Student: The target is a DUF370 domain-containing protein from a Thermotogota bacterium, possibly just one domain of it: MFRQFGKGVFVNLERVMGVFSVNNSIARKIRDSADFSSKVLNLTYGTQTRAIILMDSGHVVLLPEKSERIKQKIAKTVNRVQR

The starting binder is a nanobody: QVQLVESGGGLAKPGGSLRLSCVATGTINDIVSMGWYRQAPGKDRELVAEIASLGDIKYADSVKGRFTISRDDAKNAVYLQMSDLKSEDTAVYYCNIRALDFRPGRVRTVHYWGQGTRVTVSS

Predicted structure:
Amino acid sequence: MFRQFGKGVFVNLERVMGVFSVNNSIARKIRDSADFSSKVLNLTYGTQTRAIILMDSGHVVLLPEKSERIKQKIAKTVNRVQR
Amino acid sequence: QVQLVESGGGLAKPGGSLRLSCVATGTINDIVSMGWYRQAPGKDRELVAEIASLGDIKYADSVKGRFTISRDDAKNAVYLQMSDLKSEDTAVYYCNIRALDFRPGRVRTVHYWGQGTRVTVSS
């Protein structure tokens, strides 16, 4: 179950552990840890990070969209493919 | 364990008003939308109103212009202001919160339901 979150980037939704606002202090610590380990995929294309997707691999995806919109998009995908 | 607690139902006359309230007893993560459904005797449960976390609102055609949904994000509460009530609005009204569950290796949508509050509109 994949969803696109940028040009040519598809995220496997079954590998997502969480979606967080950048305003969440714990989420920023997760981002910083991932950055130290070179596990950050920055998809903001020069705009402000607003949300963080945590993957089960420890990778973090940075997005310019609010976490609420990302969750809305995920819920639409889940409903379409739901088993 | 989280429960949704509805209140505000009761008996009303045609043209009257009621205000339904729903409050969660705990924390629900990753909420996508909150809403109200209703079920009249012998009928399927139907959507009445839904408000997305981003603020988008949907109403059933039968209640549009008469009912207003709102929420209080600080309290995880959702409300339904019912005005110009009609006999066909008689039903049990259920609060619903829809959320994402990011279980390991599997994402799914989950629904939390209240116990229901009865609304009776009779002349």

Where do they meet?

Tutor: The site combines the target's helical stretch from E68 to Q82 with its segment from L13 to V19, which ends in a strand. In the binder's CDR1, D30 forms a salt bridge with target K71, and V32 touches target A75. In CDR2, S53 and L54 lie against target E68. CDR3 supplies the hydrophobic L100, F102 and V107, plus T109, which hydrogen-bonds to target N79. Numbering is sequential along each chain and follows no antibody scheme. Every structure and outcome here is computed rather than measured.

Student: Call the best design so far the template. If we make D101E and R103G in it, do we lose affinity?

Tutor: No, we are predicted to gain it. Neither CDR3 position has a lasting target contact beforehand. E101 still has none, while G103 just grazes target E14 and V16. The contacts explain little, though glycine may help the loop settle around F102. Both changes enter the template, and neither can be credited alone.

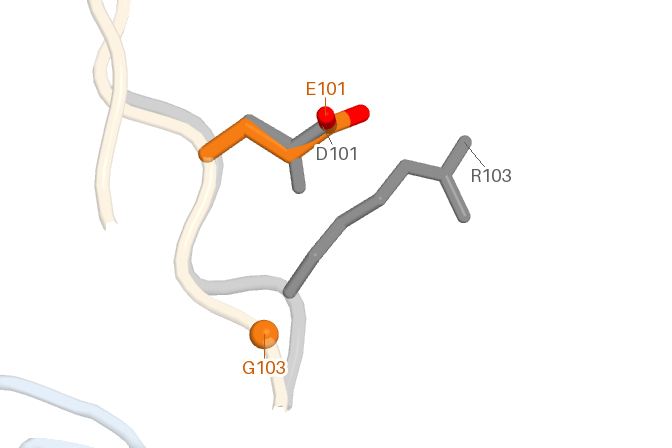
D101E and R103G, with old side chains gray and new ones orange; target residues, blue in close-ups, are too distant to appear here. Only one of the repeated predictions is pictured each time, with dashes for its possible hydrogen bonds; a bond that most other predictions lack is treated as absent in the text.

Student: Say what L100F with F102L does to the interaction.

Tutor: It loosens the predicted interaction greatly. In the template, L100 rests on target K71, I74 and A75, while F102 spans target V16, M17, G18, V19 and I74. The variant has no reliable placement on the target. Since the swap keeps both residues hydrophobic, shape probably matters as well as greasiness.

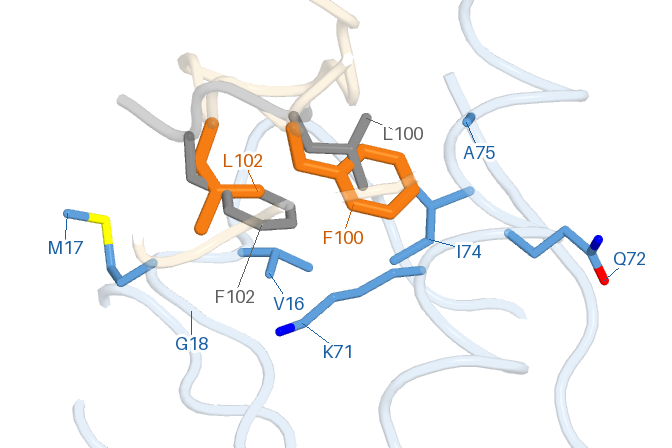
L100F and F102L laid onto the template's pose, near target V16 to G18, K71, I74 and A75.

Student: Rank F102Y against the template: which binds more strongly?

Tutor: The template, by a wide predicted margin. Tyrosine still covers target V16 through V19 but no longer meets I74. Its only addition is a hydroxyl, which may be costly to fit into this largely nonpolar patch without a hydrogen-bond partner.

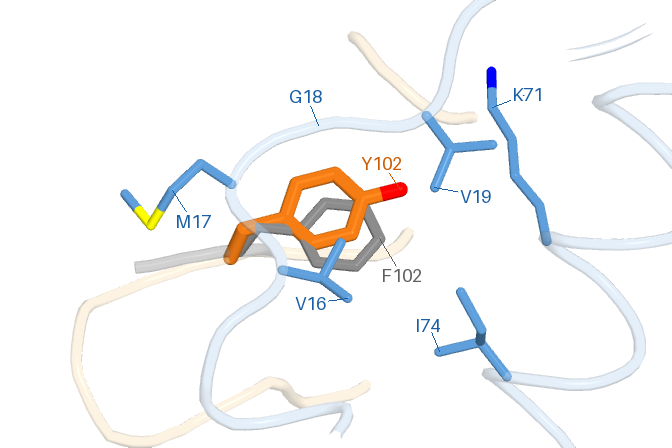
F102Y beside target V16 to V19, K71 and I74.

Student: Does a variant with N29S, G55S and R98Q still hold onto the target as well as before?

Tutor: Yes, and the prediction is that it holds better. Positions 29 in CDR1 and 55 in CDR2 have no persistent contact before or after. In CDR3, R98 only brushes target A75 and N79, whereas Q98 hydrogen-bonds to N79, a natural pairing of amides. Binder V32 gains target K71 and Q72, and binder A52 gains Q72, while S53 and L54 lose their hold on the target's E68 and R69 region. Q98 is a plausible contributor, but it is not isolated here. All three changes carry forward.

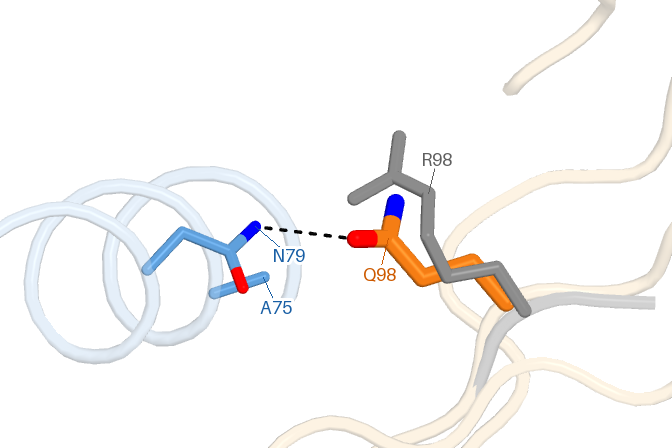
R98Q with target A75 and N79.

Student: Does H111N reduce the binder's affinity?

Tutor: No, it leaves predicted affinity about as it is. Neither side chain at this CDR3 position steadily engages the target. The bond from binder Q98 to target N79 disappears, which suggests that this bond alone is not decisive. The template keeps H111.

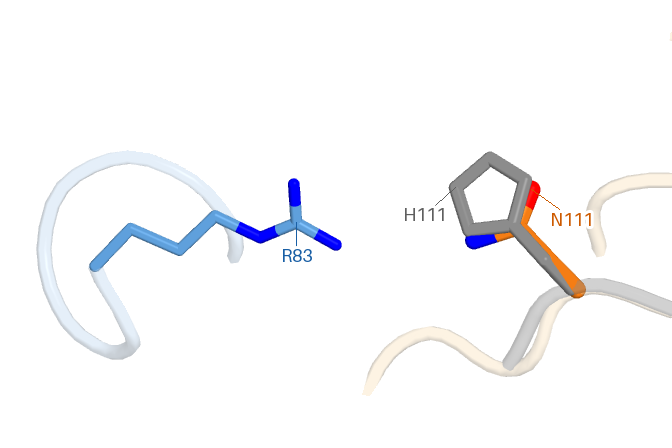
H111N with target R83.

Student: What happens to affinity when F102Q is introduced?

Tutor: Predicted affinity falls steeply. The ring that covers target V16 through V19 and I74 gives way to a flexible polar amide, and the binder no longer finds a convincing pose. This single change points to a need for a nonpolar surface at 102.

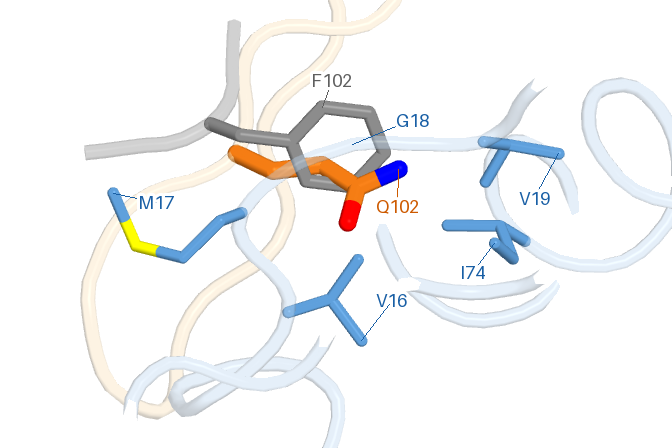
F102Q laid onto the template's pose, with target V16 to V19 and I74.

Student: If we make A52N, L100Q and V107W, do we lose affinity?

Tutor: Yes, computed affinity drops sharply. In the template, A52 touches target Q72, L100 sits on the helix, and V107 nestles against target M1, L13 and V78. The variant's pose is too uncertain to give new contacts. Polarity at 100 or extra bulk at 52 or 107 could each be responsible.

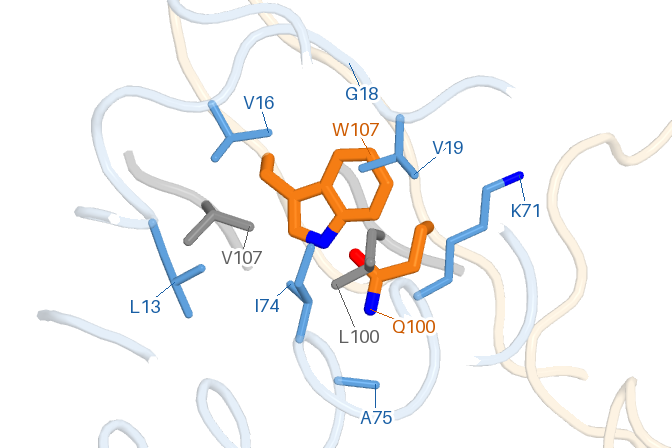
V107W and L100Q among target L13, V16, G18, V19, K71, I74 and A75.

Student: Say what V110I does to the interaction.

Tutor: Nothing notable; the modelled interaction holds. Neither valine nor the slightly larger isoleucine makes a lasting target contact from this CDR3 position, so the extra carbon seems to have little to act on. V110 stays.

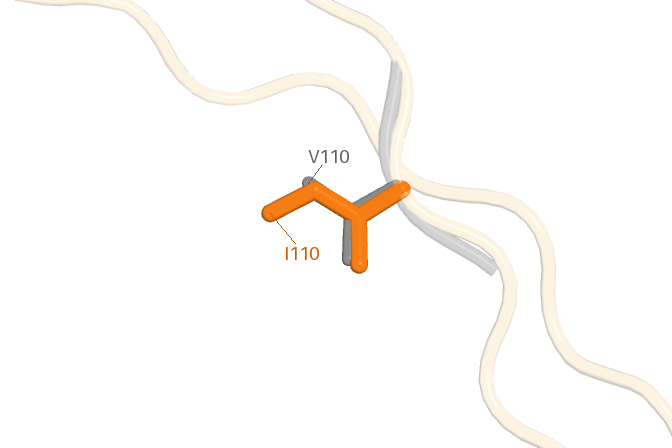
V110I, with no target residue near enough to draw.

Student: Which binds more strongly, the D56Q variant or the template?

Tutor: Neither; they look equivalent in the predictions. In CDR2, D56 skims target Q72, and glutamine turns that into a hydrogen bond. Such a bond may merely replace one with water, for little net gain. The template keeps D56.

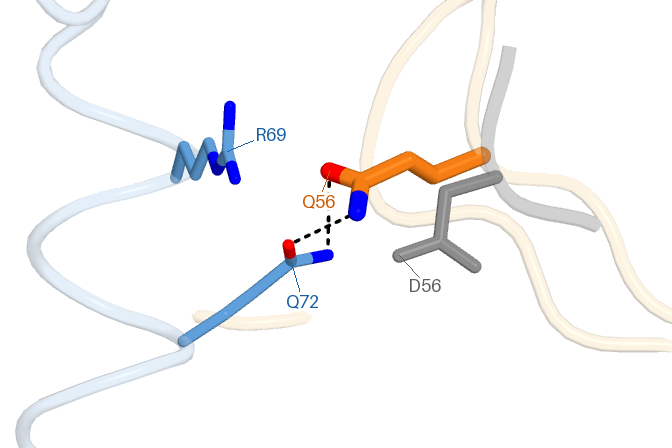
D56Q near target R69 and Q72.

Student: Does the T109R variant hold on as well as before?

Tutor: No, it is predicted to hold on far less well. T109 fits against target A75, V78 and N79 and hydrogen-bonds to N79. Arginine only glances off those residues and Q82. Binder V32 and A52 also lose target Q72, and Q98 loses its bond to N79. The long, charged side chain probably cannot fit where threonine does, disturbing contacts along the helix.

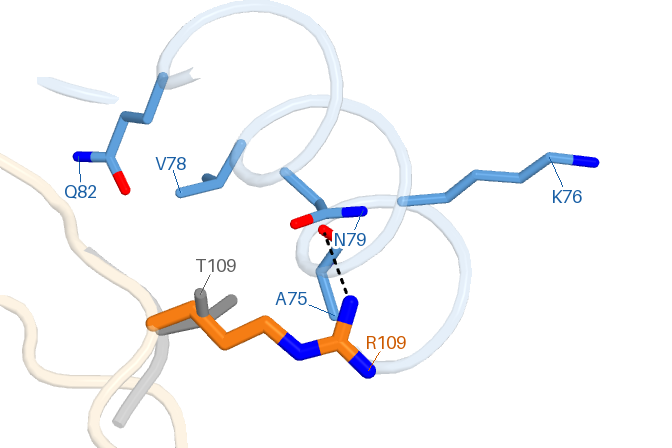
T109R beside target A75, K76, V78, N79 and Q82.

Student: Does D30E reduce affinity?

Tutor: No, expected affinity is about unchanged. The longer glutamate keeps the salt bridge to target K71 and trades packing against that lysine for a hydrogen bond to the backbone of target V19. The exchange appears even, and D30 remains.

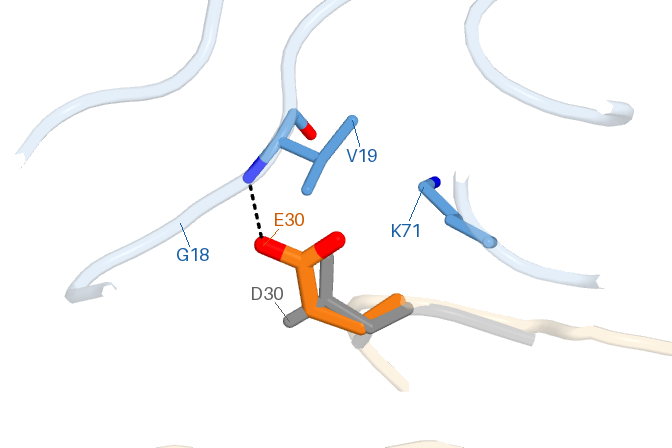
D30E with target G18, V19 and K71.

Student: What happens to affinity with G103K?

Tutor: It holds steady in the prediction. Glycine lightly touches target E14 and V16, and lysine only grazes E14, forming no salt bridge. Binder F102 loses its packing on target V19 and I74 without evident cost, so the lost I74 contact may not by itself explain F102Y. The template keeps G103, although glycine seems not to be essential.

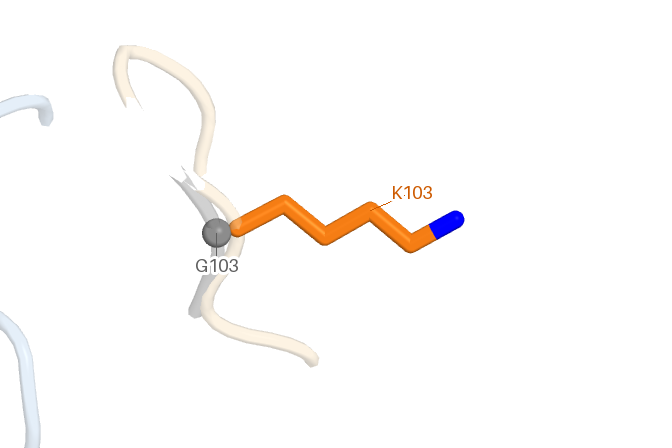
G103K, with no target residue close enough to show.

Student: If we make D56G and L100F, do we lose affinity?

Tutor: Yes, predicted affinity falls a long way, and no dependable pose emerges. D56 has only a marginal contact with target Q72, whereas L100 is seated against target K71, I74 and A75. An aromatic ring may be too bulky for that seat. This would fit both variants carrying L100F, though each includes another change.

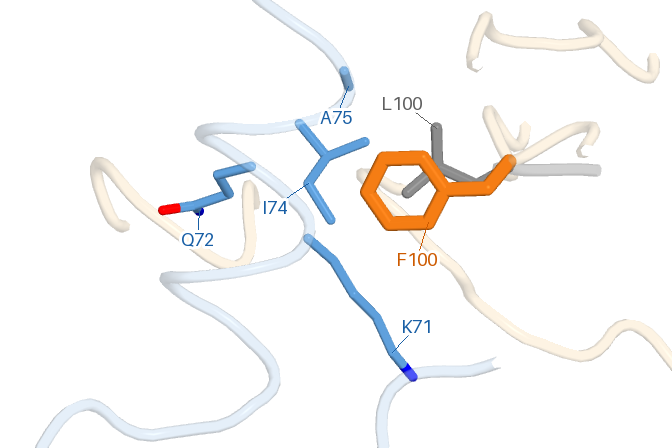
L100F laid onto the template's pose, with target K71, Q72, I74 and A75.

Student: Say what A52G does to the interaction.

Tutor: It tightens the predicted interaction. Alanine presses on target Q72, while glycine hardly reaches it. However, binder S53 regains target E68, and L54 regains E68 and R69. Removing the methyl group may give CDR2 the room or flexibility to lie along the helix. G52 joins the template.

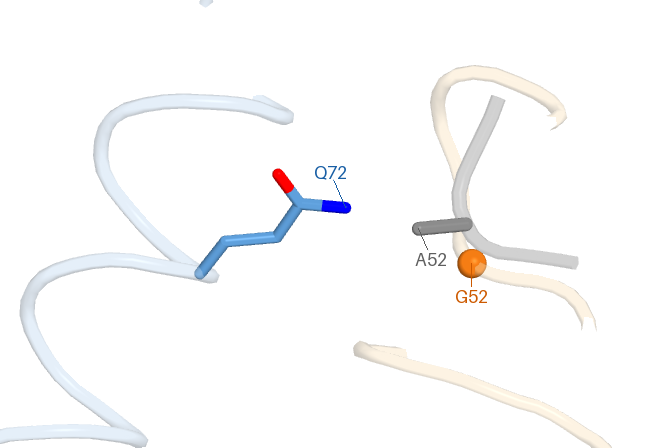
A52G next to target Q72.

Student: Rank D30E against this updated template.

Tutor: The template is predicted to bind more strongly. E30 again keeps the salt bridge and loses the packing on target K71, but now it gains no bond to target V19. That missing compensation may be why a change that is neutral in one background costs something in another.

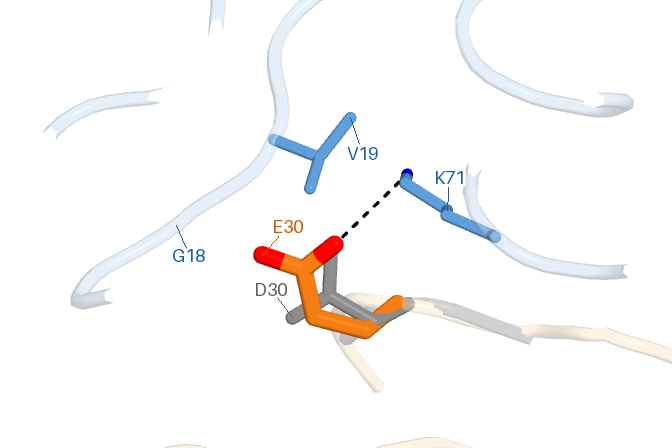
D30E alongside target G18, V19 and K71.

Student: With S53A and F102Y, does the binder still hold on as well?

Tutor: No, its modelled hold is weaker. A53 touches target E68 just as serine does, while Y102 keeps target V16 through V19 and again misses I74. Tyrosine is the likelier cause, given its effect alone. The loss is smaller this time, but the template also differs, so we cannot credit S53A.

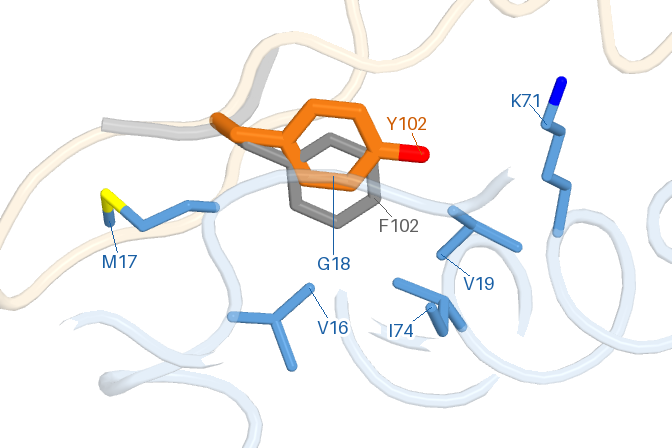
F102Y among target V16 to V19, K71 and I74.

Student: Do D30N, L100V and T109I together reduce affinity?

Tutor: Yes, they reduce predicted affinity severely. Neutral N30 still touches target K71, but with a hydrogen bond in place of the salt bridge. The shorter V100 keeps target A75 and loses K71 and I74. I109 retains target A75 and V78 but lacks the hydroxyl of threonine, which in this template bonds to target N79 and Q82. Binder Q98 also loses its bond to N79, and F102 loses target G18. The damage cannot be assigned to any one change.

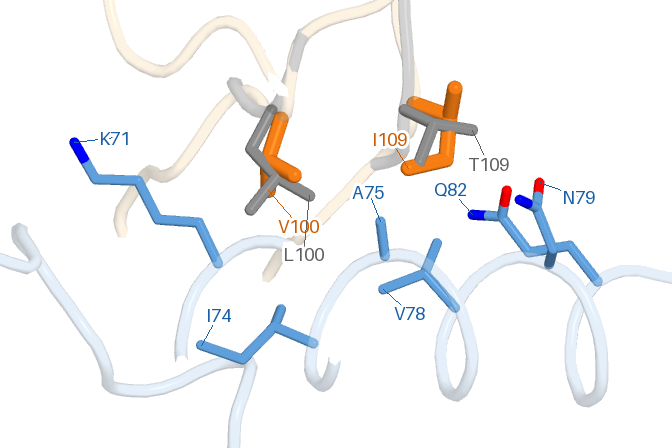
T109I and L100V with target K71, I74, A75, V78, N79 and Q82.

Student: What happens to affinity when Q98G is introduced?

Tutor: Computed affinity falls. Glycine gives up the bond to target N79 and makes no stable contact. Binder V32 also loses target Q72, and T109 comes away from target A75 and V78. Since H111N sheds the same bond harmlessly, glutamine may matter more for supporting the nearby packing.

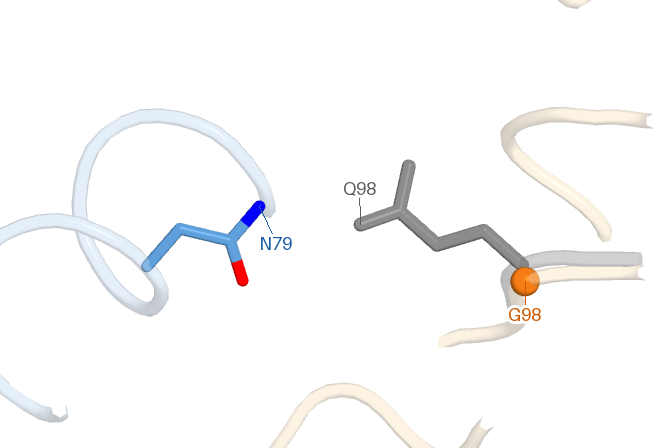
Q98G with target N79.

Student: If we make D30W, do we lose affinity?

Tutor: Yes, it is predicted to fall. Tryptophan spreads over target G18, V19, F20 and K71, but the salt bridge is gone, as is a backbone hydrogen bond between binder G105 and target E14. The broader contact apparently does not repay those losses.

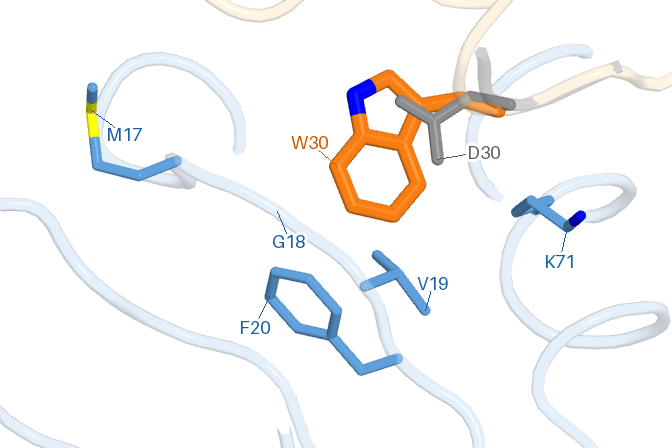
D30W beside target M17 to F20 and K71.

Student: Which design is best overall?

Tutor: The template carrying N29S, A52G, G55S, R98Q, D101E and R103G. It is predicted to bind far better than the starting design, with a confidently modelled interface: QVQLVESGGGLAKPGGSLRLSCVATGTISDIVSMGWYRQAPGKDRELVAEIGSLSDIKYADSVKGRFTISRDDAKNAVYLQMSDLKSEDTAVYYCNIQALEFGPGRVRTVHYWGQGTRVTVSS

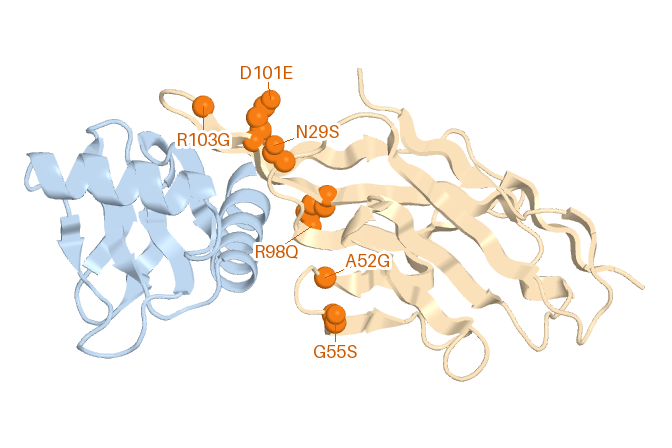
The whole final complex, with the target pale blue, the binder pale orange and side chains that differ from the start as orange spheres.

Student: So what does this target want from a binder?

Tutor: The predictions favor a closely fitted hydrophobic center in CDR3: phenylalanine at 102 across target V16 through V19 and I74, and leucine at 100 against target K71, I74 and A75. Binder V107 adds packing on target M1, L13 and V78. The evidence is firmest for 102, since 100 and 107 change only alongside other positions.

Around that center, they favor a short acid at 30 for target K71, threonine at 109 for target N79 and Q82, and glutamine at 98 beside N79. Glycine at 52 seems to let binder S53 and L54 reach the helix near target E68, while the backbones of binder G105 and R106 bond to target E14. Binder positions 56, 103, 110 and 111 tolerate the single changes tried.

They disfavor polar groups at 102, a long charged residue at 109, glycine at 98, trading the acid at 30 for bulk, and probably any reshaping of L100. An added contact is worth judging by what it displaces.